Q: What is the target?

A: It is ApaG, a bacterial protein linked to cobalt and magnesium efflux. The binder is a nanobody.

Q: Here are the starting sequences, each numbered sequentially, without antibody numbering.

Target: MNNVEIISNIIYLENQSDPSLPLHMFSYNIEIENKLDDSIQLLNRHWEITDGNGVMNIVNGKGVVGLQPIIEQNEKFSYSSFCPIPTEFGIMNGWYEMKTSSGMSFKANIPTINLFTPTSKKN

Nanobody: DVQLVESGGGLVQAGGSLGLSCAASGTIRSSGIAGWYRQAPGKQREMVATSIGGTDTNYADSAKGRFTISRDNAKNTVYLQMNSLKPEDTAVYYCNYEVFLGLYYYDYYWGQGTQVTVSS

Predicted complex (target, then binder):
Amino acid sequence: MNNVEIISNIIYLENQSDPSLPLHMFSYNIEIENKLDDSIQLLNRHWEITDGNGVMNIVNGKGVVGLQPIIEQNEKFSYSSFCPIPTEFGIMNGWYEMKTSSGMSFKANIPTINLFTPTSKKN
Amino acid sequence: DVQLVESGGGLVQAGGSLGLSCAASGTIRSSGIAGWYRQAPGKQREMVATSIGGTDTNYADSAKGRFTISRDNAKNTVYLQMNSLKPEDTAVYYCNYEVFLGLYYYDYYWGQGTQVTVSS
């Protein structure tokens, strides 16, 4: 049972994309809700970004958007960032590395984010 | 490097309006994400609105229909127009700029914040 709820929304950024390069830019918004009985701190992010050619890029980074937020019980944290891929479709998998105020470390899995350009969605 | 300075904060009555500005000391690329976040007393910083490339926007549910983000790239300035303000909008408002450097490398810039207080 997952007591850290993660919801994502994805938007294709046509004006920031150039298919002739190629470059397809997506914006994602993440909302994290802490339903644990303890406060948690987001320490690190891990992303596995697979494009339509099967090429995977791994991103490991400290925090999100330059922050390591502490999320109290029943509170939410949200942020936006962006993800480029060279193909018309791809996927993002990942997790956040979290620590409770009591000192327990765990991974909060992020539901798979599907990256589709408007053209690829019509298939 | 880019330095961000917020202005326009202050005290306003519930139902009122307030406009925030964020001036950048360097060139803000149109491909970056400019955003406004806020931090209420005892709360974590939360996203309010983002502007990507000056044409694409995203809003937190609490801001939709009341707040408008805009950019003037010629003036290196990002704005947040806040209408129908509520006491729960009381927070320090921070502007943020996120720049893609290539191959999943990013720079993040934050301002020092401007206080908004909404009285009932």

Where is the site?

A: It covers the target's strand around Ser80 to Pro84, neighboring strands, and loops carrying Leu13 and Val65 to Ile70. All structures and outcomes here are computed, not measured. Each variant is compared with the reference, the best design so far.

Q: What does changing the binder's glutamate 98 to glutamine, in CDR3, do?

A: It ranks about level, so the reference stays. Glu98 hydrogen bonds to target Ser81 and packs against Ser81 and Phe82. The neutral amide keeps that bond and adds one to the Ser80 backbone, but loses the packing.

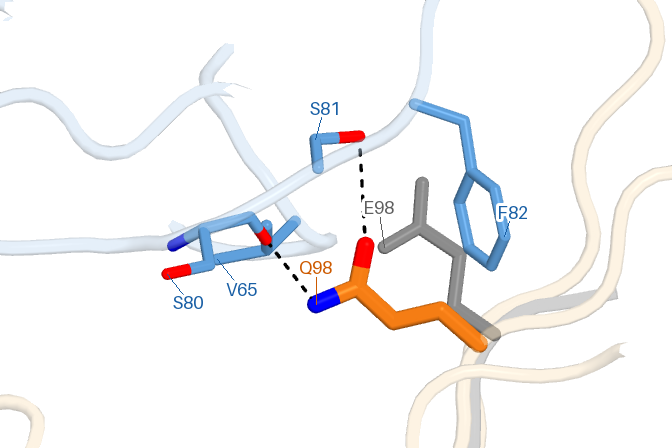
Glutamate 98 to glutamine near target Ser80, Ser81 and Phe82, with the old side chain gray, the new one orange and target residues blue. Dashes in these pictures mark polar contacts in a single prediction; some don't hold up in repeat predictions, and the text doesn't count them.

Q: And phenylalanine 100 to valine, also in CDR3?

A: The modelled interface improves, making this the reference. The ring lay against target Phe82 and Pro84, whereas valine meets Phe82 and Met25. A compact hydrophobic group may fit this patch more easily.

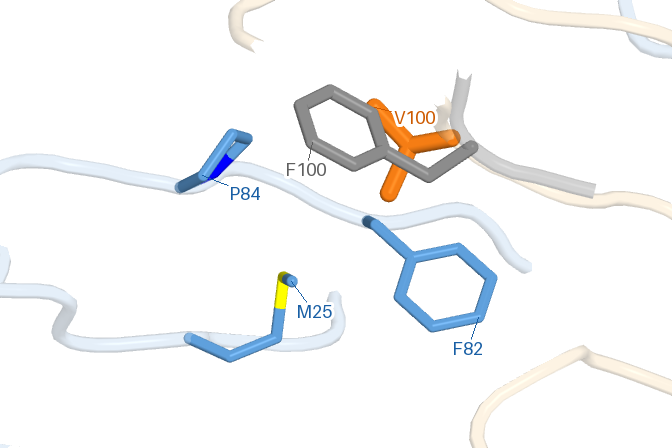
Phenylalanine 100 to valine, with target Met25, Phe82 and Pro84.

Q: What about aspartate 56 to tyrosine in CDR2?

A: It outperforms the reference in silico and is carried forward. Aspartate touched target Ile11, and tyrosine covers both Ile11 and Leu13. An aromatic ring probably suits these aliphatic side chains better than a carboxylate does.

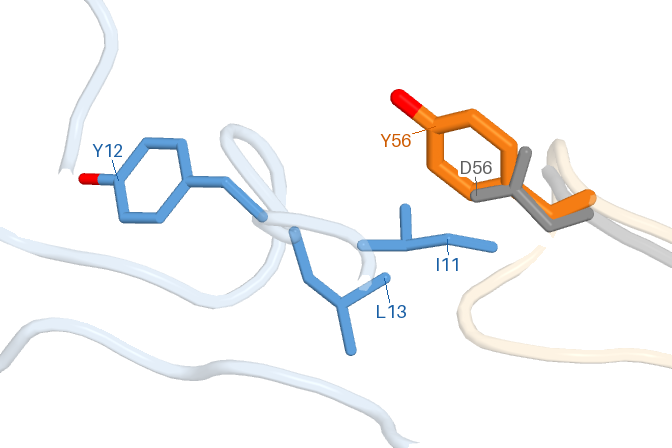
Aspartate 56 to tyrosine, with target Ile11, Tyr12 and Leu13.

Q: How does tyrosine 108 to aspartate fare in CDR3?

A: By the model, it is far less likely to bind. Both residues rest on target Val65 and Gly66, but only tyrosine hydrogen bonds to the target's Arg45. Despite its complementary charge, aspartate seems too short to reach that arginine.

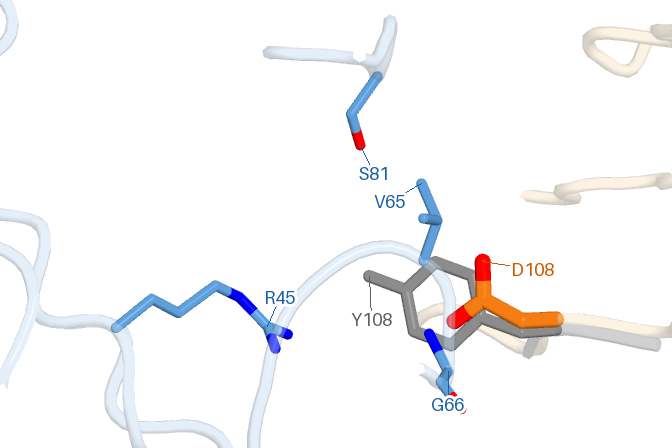
Tyrosine 108 to aspartate, with target Arg45, Val65 and Gly66.

Q: And nearby, tyrosine 106 to methionine?

A: The modelled interface deteriorates sharply. Methionine still contacts target Phe82 but lacks tyrosine's hydrogen bond to its backbone. Binder Tyr108 also loses its bond to target Arg45, suggesting that the two tyrosines work together.

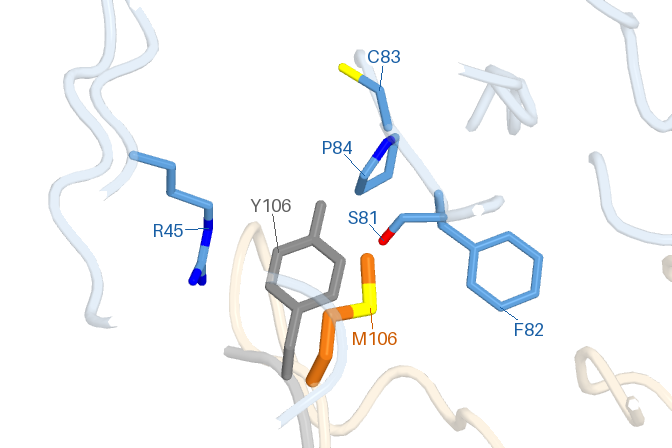
Tyrosine 106 to methionine, with target Arg45, Ser81 and Phe82.

Q: What does glutamate 98 to glutamine do with Val100 and Tyr56 in place?

A: Now it ranks far lower. As before, it trades packing on target Ser81 and Phe82 for a bond to the Ser80 backbone, while binder Trp110 gains contact with target Val65. These contacts do not explain the different outcome.

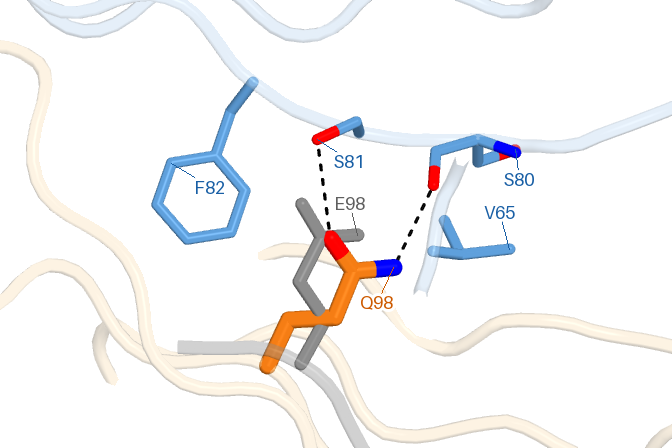
Glutamate 98 to glutamine, with target Val65, Ser80, Ser81 and Phe82.

Q: What about isoleucine 52 to valine in CDR2?

A: The ranking hardly moves, and isoleucine stays. The shorter valine retains target Leu13 but lets go of Ser27, while binder Asn58 switches its hydrogen bond from target Asn29 to Ser80. The Ser27 contact appears dispensable.

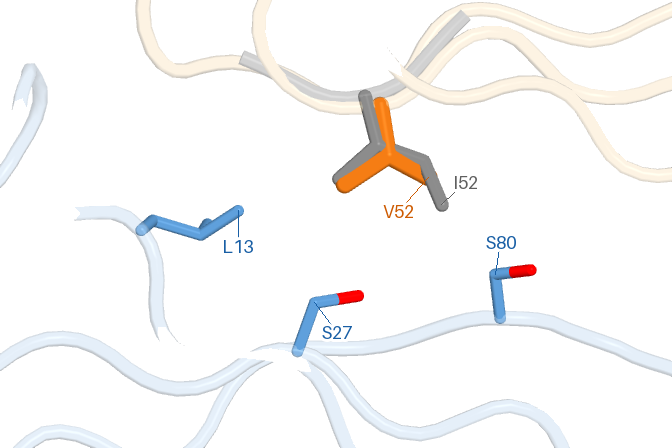
Isoleucine 52 to valine, with target Leu13, Ser27 and Ser80.

Q: And asparagine 96 to glutamate, at the base of CDR3?

A: This is computed to be strongly unfavorable. Either residue only grazes target Val65. Binder Lys43 gains a salt bridge to target Glu75, but binder Asn58 and Tyr108 lose their bonds to target Asn29 and Arg45. An extra charge near Glu98 may unsettle the interface indirectly.

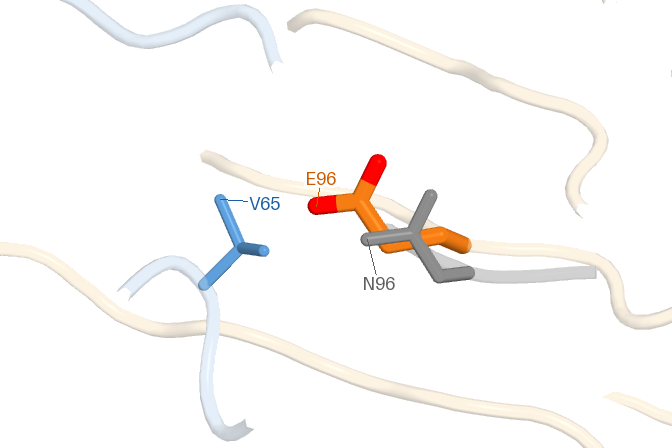
Asparagine 96 to glutamate, with target Val65.

Q: What happens with isoleucine 33 to methionine in CDR1?

A: It ranks higher and becomes the reference. Both side chains sit on target Ser80, Ser81 and Phe82, so the gain may come from flexible methionine letting its neighbors settle. Binder Ile52 now reaches target Phe82, while Tyr56 and Asn58 gain hydrogen bonds to the target's Glu14 backbone and Ser80, respectively.

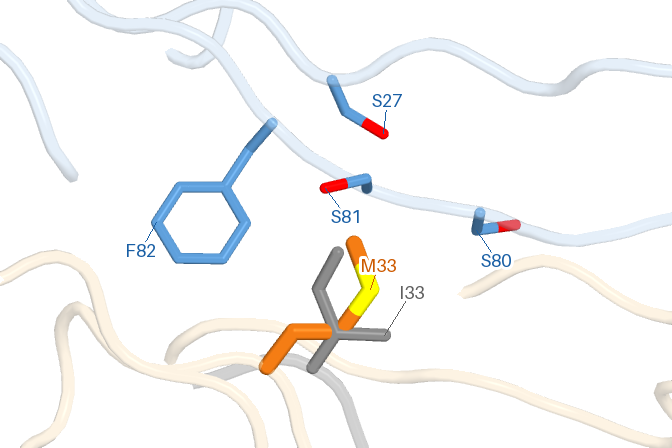
Isoleucine 33 to methionine, with target Ser80, Ser81 and Phe82.

Q: And serine 31 to isoleucine in the same loop?

A: It underperforms in silico. Serine only brushes target Gln16 and Phe82, and isoleucine adds just a glancing contact with Met25. The larger hydrophobic group may remain too exposed to help.

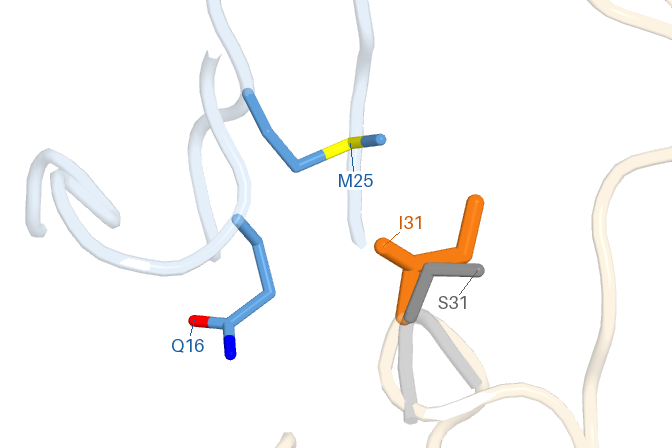
Serine 31 to isoleucine, with target Gln16 and Met25.

Q: How does glutamate 98 to glutamine fare alongside Met33?

A: It is computed to be unfavorable. Glutamine bonds to target Ser81 and the Ser80 backbone and touches Val65, but gives up packing on Ser81 and Phe82. Binder Thr50, Ile52 and Tyr108 also lose contacts. The mutation's cost seems to depend on the surrounding residues.

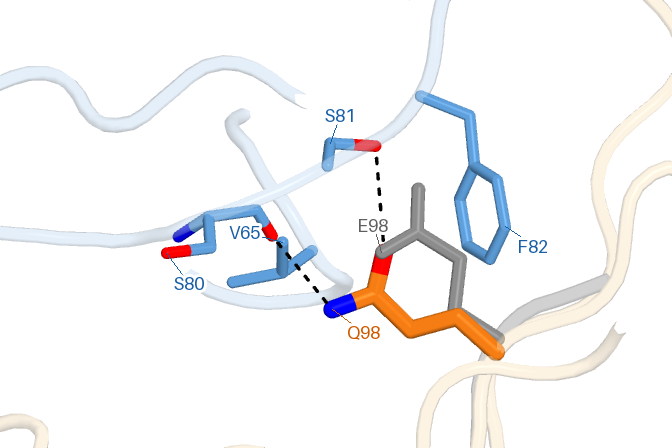
Glutamate 98 to glutamine, with target Val65, Ser80, Ser81 and Phe82.

Q: What about leucine 103 to tyrosine in CDR3?

A: The variant ranks about the same and is not kept. Leucine skims target Asn57 and Pro84, whereas tyrosine lies against Leu23, Pro84, Ile85 and Pro86 and hydrogen bonds to the Pro22 backbone. Added contact at this edge brings no evident gain.

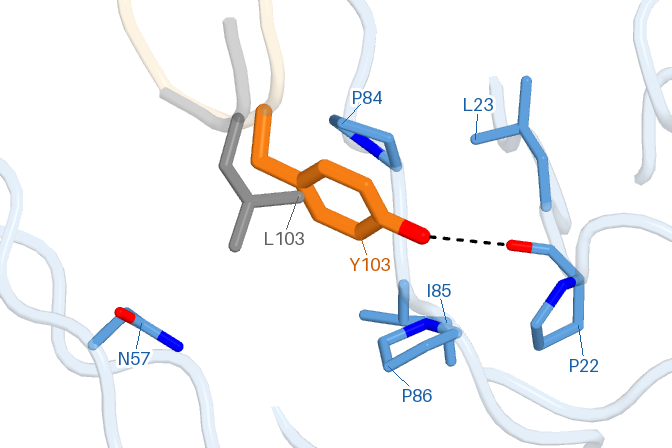
Leucine 103 to tyrosine, with target Pro22, Leu23, Pro84, Ile85 and Pro86.

Q: And tyrosine 108 to aspartate on the present reference?

A: It again underperforms by a wide margin in silico. Aspartate keeps target Val65 but loses Gly66 and the bond to target Arg45. That bond disappears in both backgrounds, which suggests tyrosine's reach matters.

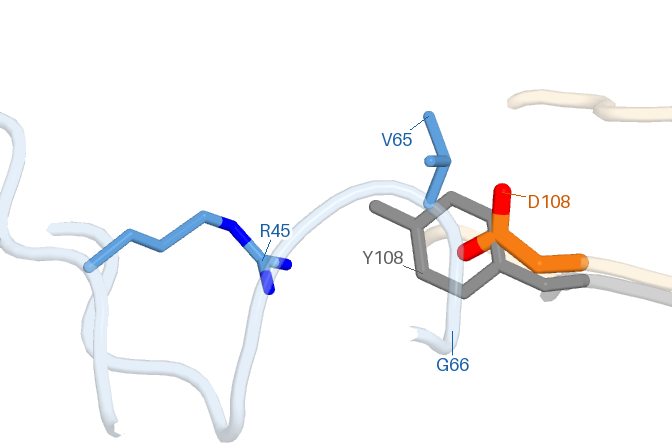
Tyrosine 108 to aspartate, with target Arg45, Val65 and Gly66.

Q: What does tyrosine 56 to leucine do?

A: The model makes it much less likely to bind. Here tyrosine packs against target Leu13 and Asn15 and hydrogen bonds to the backbone of Glu14 and Asn15. Leucine retains only Leu13, so hydrophobicity alone appears insufficient.

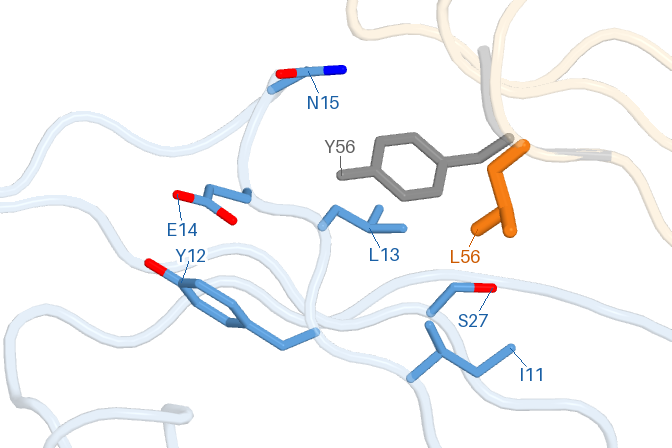
Tyrosine 56 to leucine, with target Leu13, Glu14 and Asn15.

Q: And glutamate 98 to aspartate?

A: The modelled interface deteriorates. Aspartate keeps the charge but loses the bond to target Ser81 and scarcely reaches Phe82. Binder Val100 also comes off Phe82, and new contacts from Tyr104 and Tyr105 do not compensate. Length seems to matter here.

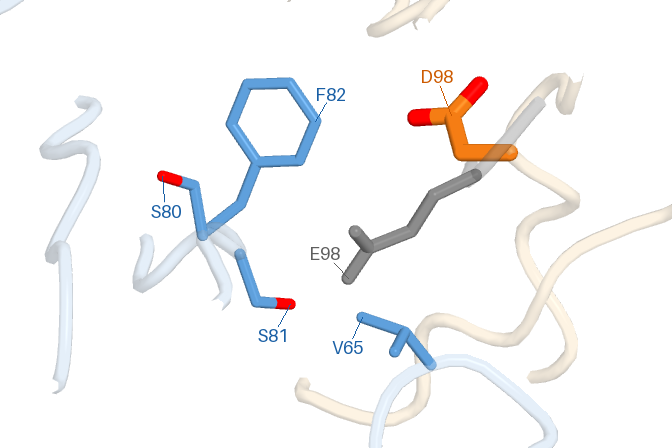
Glutamate 98 to aspartate, with target Ser80, Ser81 and Phe82.

Q: Which design is best overall?

A: The one combining phenylalanine 100 to valine, aspartate 56 to tyrosine and isoleucine 33 to methionine. It ranks far higher than the start, with a confidently predicted interface.

Its sequence: DVQLVESGGGLVQAGGSLGLSCAASGTIRSSGMAGWYRQAPGKQREMVATSIGGTYTNYADSAKGRFTISRDNAKNTVYLQMNSLKPEDTAVYYCNYEVVLGLYYYDYYWGQGTQVTVSS

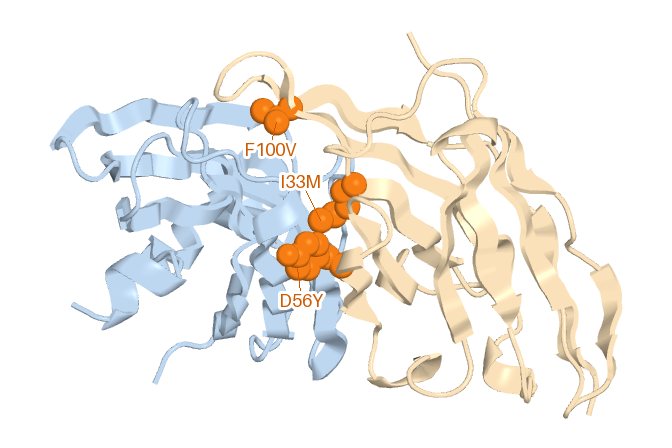
The final complex, with the target pale blue, the binder pale orange and side chains that differ from the start as orange spheres.

Q: What does this target want from a binder?

A: The predictions favor surrounding target Ser80 to Phe82 with flexible methionine at binder position 33, compact valine at 100 and full-length glutamate at 98. They favor tyrosines that both pack and hydrogen bond: Tyr56 by target Leu13 to Asn15, Tyr106 at Phe82, and Tyr108 spanning Val65 to the target's Arg45. Binder Asn58, Tyr104 and Trp110 also form hydrogen bonds, though no variant tests them.

Binder positions 52 and 103 tolerate the alternatives tried. The predictions argue against glutamate at 96, isoleucine at 31, shortening or neutralizing Glu98, and replacing the tyrosines at 56, 106 or 108 with side chains that cannot keep their hydrogen bonds.